Scientist: A phenylalanine on one of the target's strands lies among a methionine, an isoleucine, a valine and another phenylalanine. That is our site on a bacterial VOC domain-containing protein, and the binder is a nanobody, numbered sequentially along its chain.

The target sequence is: MQIRHVIIKVDDQDKALAFYTSVLGFRKSQDRPGRVRWLTVASPRGPKGVELVLESNAHAPARASQKALYDAVFPAAILSTKDIAAEYQRLKGLGVKFRGKPKKMGSSTFVFFDDTCGNYIVLLQSEP

The starting nanobody is: QVQLVESGGGVVQPGRSLRLSCAASGSSLYNVIMGWYRQAPGKQRELVASIFSLLGLINYADSVKGRFTISRDNSKNTMYLQMNSLKPEDTAVYYCYADTGYDSDDPDDDDYIYWGQGTQVTVSS

A model of the two together, with the target as the first chain:
């Protein structure tokens, strides 16, 4: 078995697509219309064959669960970078809202940001 | 609003152990950095240990590595510092802290860092 699709709940799939592509720099991979829109993005930096599913939180239990996790600052995902200082400045210049500044703990540096879709995301740089 | 209360300090002989506790009350602190600083007389406050359980991150000052162990029980909102093989140079007031990272949109605002009142640890023969 392989990790191929990881689900993030979003409040608006068009808004999420714009944020994850134009702001975060992912590319759209699949977009299949229907009763449930299947919308995925992938990182041009890899890994190959792994996609993020931008899934609607239209169901009331999903929306309530997402809000509870957001209010408690539980991240929906952890995204890696090789240069958190550069990514922080680039994303901040694009208007991304961060929860403070990047914080170093040992060989790792991290920061939380708001994806505007109901989630906090962790941006993480780990040193070897 | 967060309150942090340290306990477990005292006077011990070199080579003995102490366990410090930091009880948190107020807002939930599940996804924040917590840790310990210490300040000896006439010295600046220095980081001892920190923990961020969400990412599995733990950090120690070089001077305490292998002797001190930080842990956290999120179900009790309590953090611990197990201090083994204590030395006279470990004598200090120990402060627990919580770094929530929450601020306004201005990155020049201080992060929301909360401090306990401190607990004295004295290691003397």
């Amino acid at each position: 078995m392989q990790i191929r699709h990881v689900i993030i709940k979003v409040d608006d799939q068009d808004k999420a697509l714009a944020f994850y592509t134009s702001v975060l720099g992912f590319r759209k991979s699949q977009d299949r219309p229907g009763r449930v829109r299947w919308l995925t993005v992938a990182s041009p930096r890899g890994p190959k064959g792994v996609e993020l599913v931008l899934e609607s939180n239209a169901h009331a239990p999903a929306r309530a669960s997402q809000k509870a996790l957001y209010d408690a600052v539980f991240p929906a995902a952890i995204l890696s970078t090789k240069d958190i200082a550069a990514e922080y400045q680039r994303l901040k210049g694009l208007g991304v809202k961060f929860r403070g500044k990047p914080k170093k703990m040992g060989s790792s540096t991290f920061v939380f940001f708001d994806d505007t879709c109901g989630n906090y995301i962790v941006l993480l740089q780990s040193e070897p | 609003q967060v309150q942090l209360v340290e306990s477990g300090g005292g006077v011990v002989q070199p080579g003995r152990s102490l366990r410090l506790s930091c009880a948190a009350s107020g807002s939930s602190l599940y996804n924040v950095i917590m840790g310990w600083y210490r300040q000896a007389p006439g010295k600046q406050r220095e980081l001892v240990a920190s923990i961020f359980s969400l990412l599995g991150l733990i950090n120690y000052a070089d001077s305490v590595k292998g002797r001190f162990t930080i842990s956290r029980d999120n179900s009790k909102n309590t953090m611990y510092l197990q201090m083994n093989s204590l030395k006279p140079e470990d004598t200090a007031v120990y402060y627990c802290y919580a770094d929530t990272g929450y601020d306004s949109d201005d990155p020049d605002d201080d992060d929301y860092i909360y401090w306990g009142q401190g607990t004295q640890v004295t290691v003397s023969s």

How does it sit?

Colleague: The structures and outcomes here are all model predictions, plausible but untested by experiment. The binder's CDR2 covers that hydrophobic patch, with F52, L55 and L57 all meeting the target's F110. CDR1 reaches the target loop holding V73 and F74, while D99 and D111 in CDR3 form salt bridges with the target's K103.

Scientist: What happens with the swap L55N in CDR2?

Colleague: Predicted affinity decreases sharply. The leucine nestles against the target's I78, F110 and V122, whereas with asparagine the model cannot place the binder reliably. The side chains are similar in size, but an amide probably finds no hydrogen-bond partners on this oily surface.

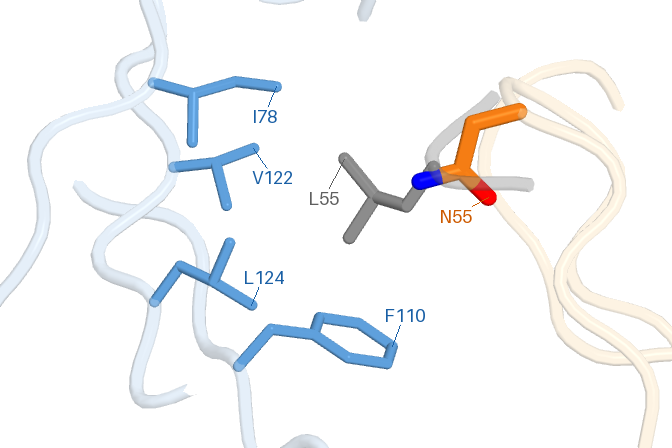
The L55N swap beside target I78, F110, V122 and L124, with the old side chain gray, the new one orange and target residues blue. The close-ups each come from a single predicted structure, whose polar contacts are dashed; the text counts only contacts that most of the models share.

Scientist: And F52Y in CDR2 together with D99V in CDR3?

Colleague: That candidate scores about level with the start, which remains the current lead. Tyrosine keeps the target's M105 and F110 but lets go of F112. Valine gives up the salt bridge to the target's K103, and the binder's Y102 leaves the target's R99. That bridge seems dispensable, at least in this pairing.

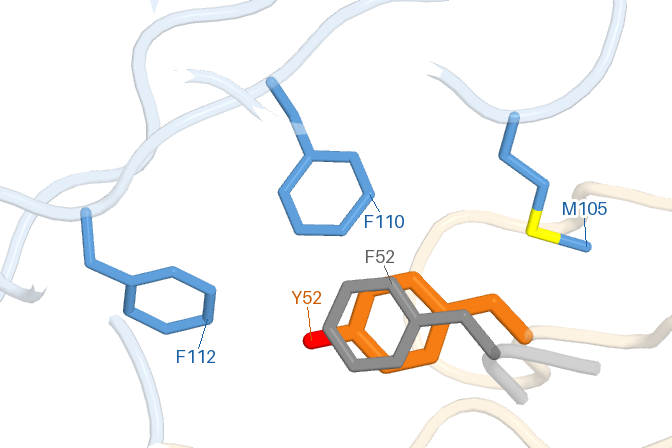
F52Y with target M105, F110 and F112.

Scientist: Suppose we combine Y30E in CDR1, L55W and N59Q in CDR2, and D105V in CDR3.

Colleague: It is predicted to bind much worse. Tryptophan reaches the same target residues as leucine, but the binder's L54 loses the target's F112, L57 loses S108, and D111 loses its bridge to K103. E30 only grazes the target's F74, Q59 merely skims the region around G106, and position 105 has no lasting contact either way. The bulky ring may displace its neighbors, though no swap is isolated.

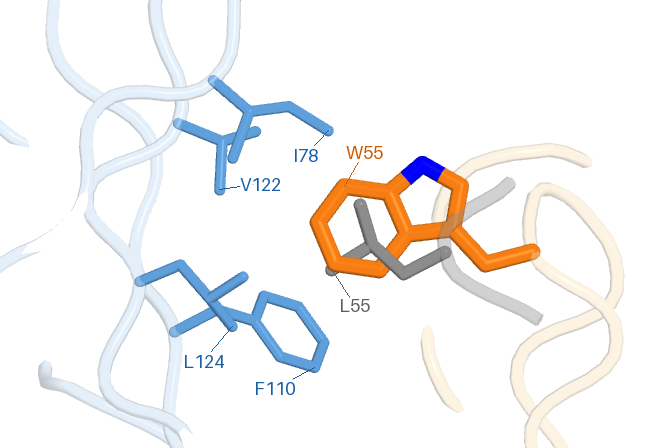
L55W with target I78, F110, V122 and L124.

Scientist: What about L55D alone?

Colleague: Predicted binding is far weaker, and no trustworthy docking emerges. Covering the target's I78, F110 and V122 with aspartate would strip water from a charge, which is likely costly.

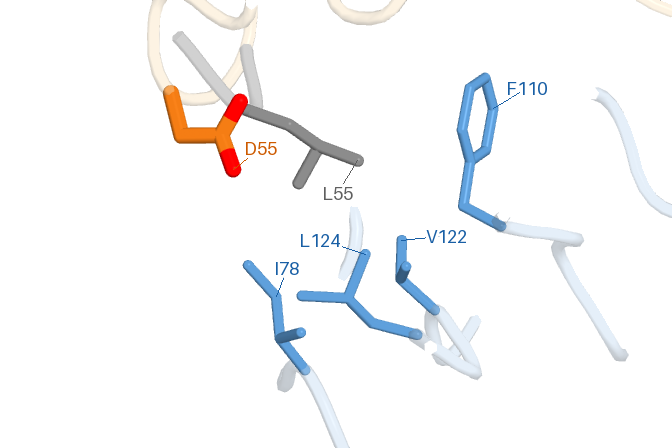
L55D with target I78, F110, V122 and L124.

Scientist: How does S50K in CDR2 fare?

Colleague: The score is essentially unchanged, so it is not kept. Lysine rests against the target's M105, which serine hardly reaches, and the binder's Y30 picks up the target's A72. In exchange, the binder's F52 loses M105, L55 loses V122, and D111 loses its salt bridge. Gains and losses may cancel.

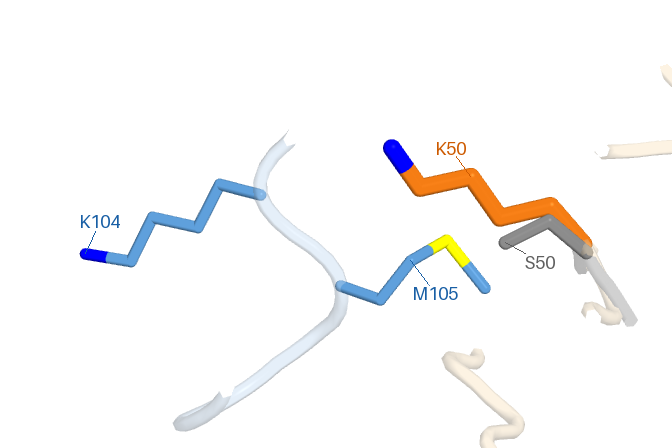
S50K with target K104 and M105.

Scientist: What does G101P do in CDR3?

Colleague: Predicted affinity increases, and this becomes the current lead. Glycine only brushes the target's K103, whereas the proline ring lies against the target's R99. Proline also restricts the backbone, so it may hold the loop in a shape suited to binding.

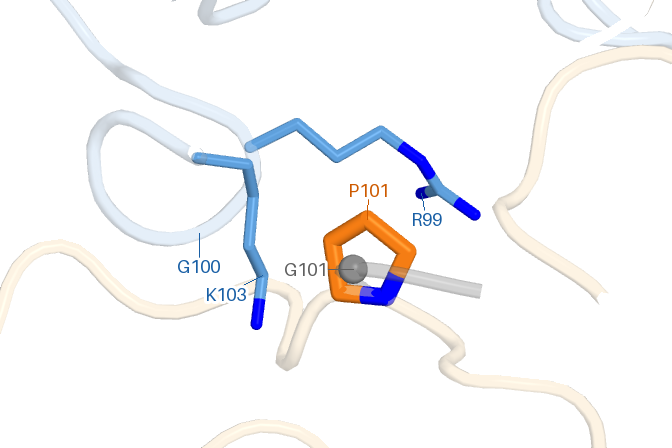
G101P with target R99, G100 and K103.

Scientist: On that background, what about F52R with D99Y?

Colleague: It scores far below the current lead. The model finds no convincing arrangement to replace the phenylalanine's contacts with the target's M105, F110 and F112, or the aspartate's bridge to K103. Since an earlier candidate tolerates losing that bridge, arginine's charge on the hydrophobic patch is the likelier problem, but tyrosine could contribute.

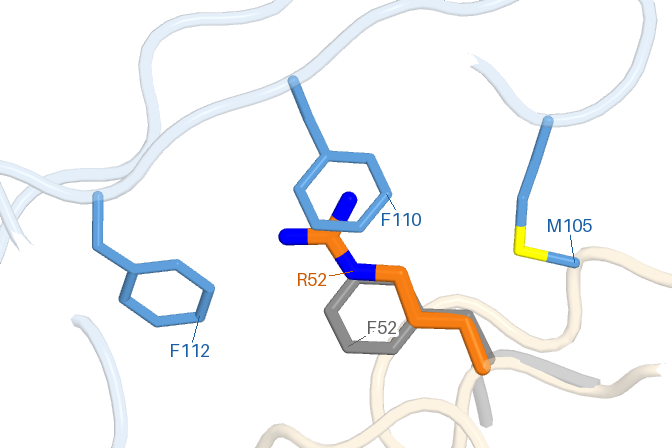
F52R, with the variant laid onto the earlier design's pose, beside target M105, F110 and F112.

Scientist: And D110W in the binder's CDR3?

Colleague: Predicted affinity hardly moves, and the current lead stays. Aspartate is only fleetingly near the target's K101, and tryptophan finds no stable partner. Elsewhere the binder's N31 gains the target's F74, and N59 gains M105 and G106, without evident benefit. A large ring presumably offers little unless it reaches the target.

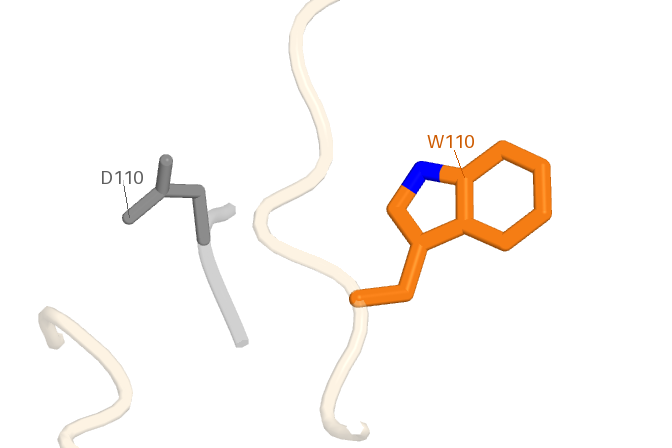
D110W, with the old binder laid onto the new pose and no target residue close enough to draw.

Scientist: How about I33Q in CDR1?

Colleague: This candidate is inferior by the score. Isoleucine spans the target's K103, M105 and F110, while glutamine keeps only M105, although the binder's N59 gains G106. A branched hydrocarbon probably suits the methionine, the ring and the lysine's nonpolar stem better than an amide does.

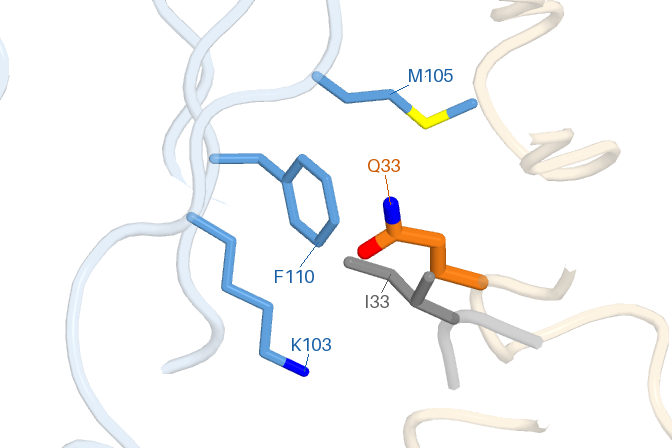
I33Q with target K103, M105 and F110.

Scientist: What comes of F52L with D103G in CDR3?

Colleague: It scores much like the current lead and is not adopted. Leucine holds the target's M105 and F110 but not F112, and the binder's L57 slips off F110. Glycine makes a backbone hydrogen bond with the target's G100, where aspartate only skirts R99. New hydrogen bonds also link the binder's T100, P101 and D105 to the target's K103, R99 and F98, respectively. These may offset the lost packing, so leucine alone is not necessarily neutral.

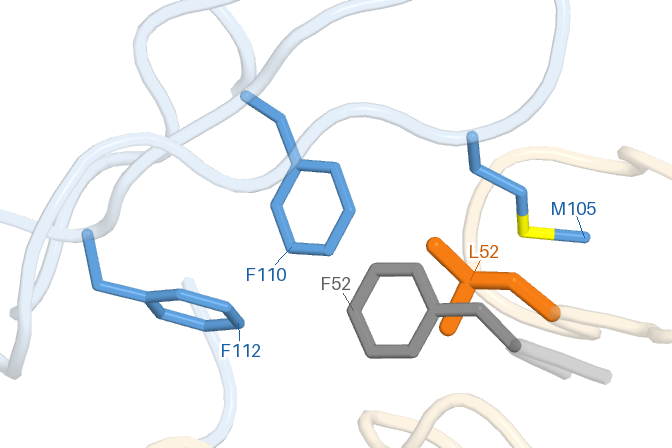
F52L with target M105, F110 and F112.

Scientist: Take L55V with Y102T, D108V and D111P in CDR3.

Colleague: Predicted binding is much weaker. In the current lead, L55 touches the target's I78 and F110; valine touches I78 and V122 but misses F110. Threonine loses the backbone hydrogen bond Y102 makes with the target's G100. Proline stays against the target's K103 but cannot form a salt bridge, and position 108 remains unengaged. The binder's D103 gains a bridge to the target's R99, yet the losses apparently dominate, and they cannot be ranked individually.

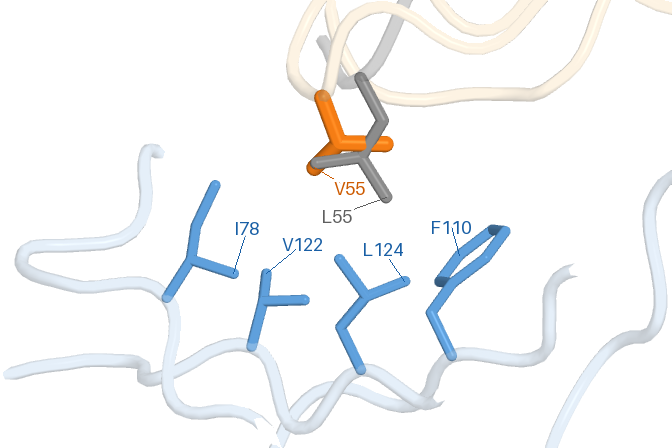
L55V with target I78, F110, V122 and L124.

Scientist: What is the effect of L57Q in CDR2?

Colleague: Predicted affinity decreases. Leucine covers the target's M105, S108 and F110, and glutamine retains just M105. The binder's F52 also loses the target's F112, L55 exchanges I78 for L124, and N31 loses a hydrogen bond to the backbone of A72. This leucine seems to help seat the surrounding interface.

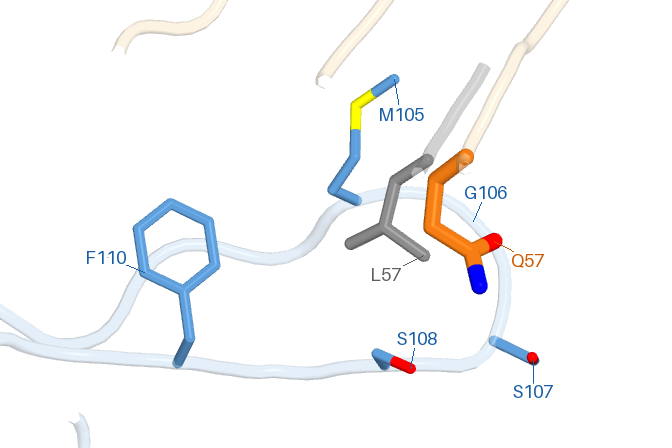
L57Q with target M105, G106, S107, S108 and F110.

Scientist: And L55F paired with D111Y?

Colleague: The pair is far inferior by the score. Phenylalanine keeps the target's I78 and F110 and adds V122, and the binder's N59 gains G106, but L54 loses F112, as it does in the tryptophan candidate. Tyrosine leans on the target's K103 without the salt bridge. Shape may matter at position 55 as well as hydrophobicity, though the second swap clouds that reading.

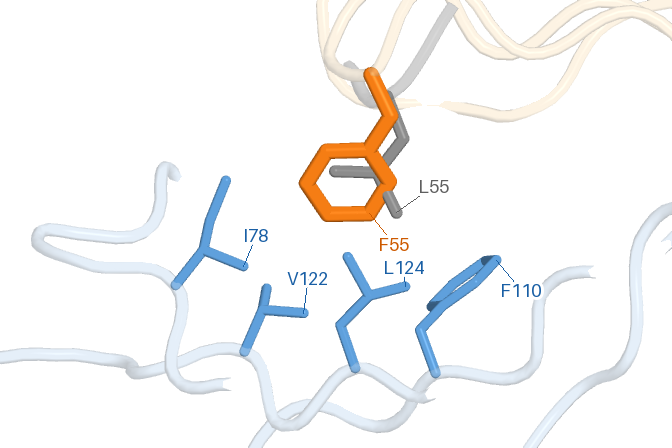
L55F with target I78, F110, V122 and L124.

Scientist: What about Y30D, F52Y, L54V and D103E together?

Colleague: That combination is predicted to bind better and becomes the current lead. D30 still meets the target's F74, and Y52 keeps M105 and F110 while releasing F112. In CDR2, V54 retains the target's P75 and trades F112 for F74. E103, like the aspartate, scarcely reaches the target's R99. The binder's N31 also gains the target's F74, N59 gains G106, and P101 gains F110. A snugger fit around F74 may help, but no single swap can take the credit.

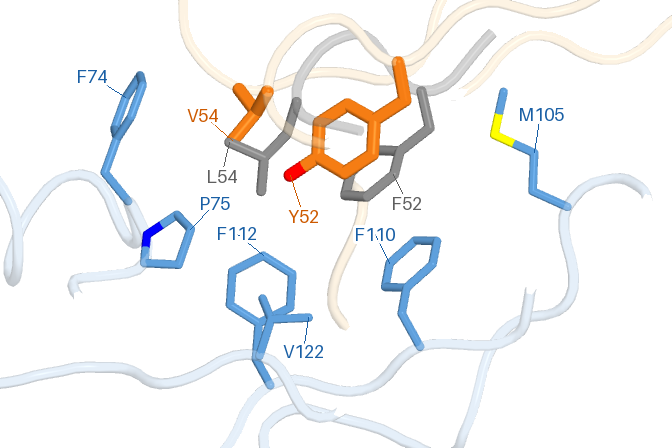
F52Y and L54V with target F74, P75, M105, F110, F112 and V122.

Scientist: From there, what do V32M in CDR1 and D111K in CDR3 do?

Colleague: The candidate scores above the current lead and replaces it. Neither position holds a steady contact before or after, since D111 is already free of the target on this background. However, the binder's E103 now lies along the target's K101, forms a backbone hydrogen bond with it, and makes a salt bridge to the target's K103. The swaps may reshape CDR3 indirectly, but the contacts do not show which is responsible.

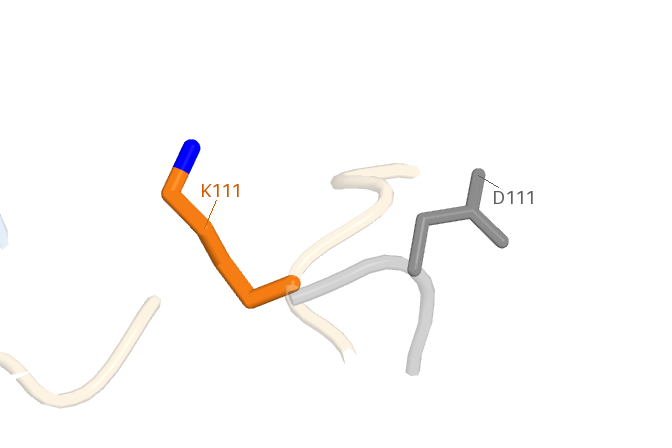
D111K, with no target residue close enough to draw.

Scientist: Which design is best overall?

Colleague: That one, carrying Y30D, V32M, F52Y, L54V, G101P, D103E and D111K. Its predicted binding is far stronger than the start's, and the model is confident in the interface.

Its sequence is: QVQLVESGGGVVQPGRSLRLSCAASGSSLDNMIMGWYRQAPGKQRELVASIYSVLGLINYADSVKGRFTISRDNSKNTMYLQMNSLKPEDTAVYYCYADTPYESDDPDDDKYIYWGQGTQVTVSS

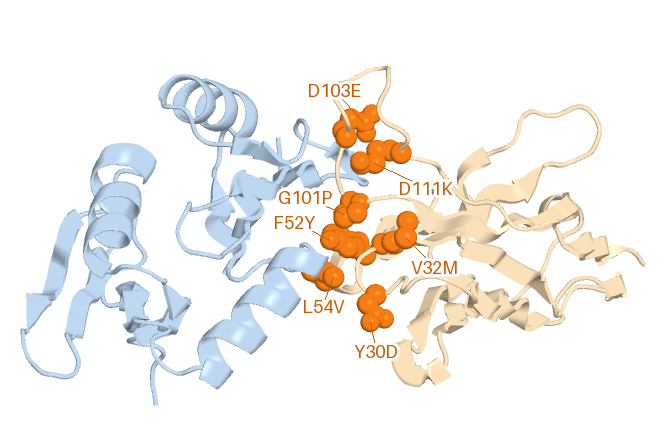
The whole final complex, with the target pale blue, the binder pale orange and side chains that differ from the start as orange spheres.

Scientist: So what does this target want from a binder?

Colleague: The predictions favor nonpolar cover for the target's I78, M105, F110 and V122, supplied by the binder's I33, L55 and L57. Position 52 accepts phenylalanine or tyrosine, and possibly leucine. Around that core, the best design sets D30, N31 and V54 against the target's F74, with N31 hydrogen-bonding to the backbone of A72 and V73. In CDR3, the predictions favor proline at 101, and the best design pairs the acidic D99 and E103 with the target's K103, though individual salt bridges appear replaceable.

They argue against glutamine at 33 or 57 and probably arginine at 52. Above all, they favor keeping leucine at 55: asparagine and aspartate each undo the modelled interface, and every candidate with a smaller or aromatic residue there, always alongside other swaps, scores far lower.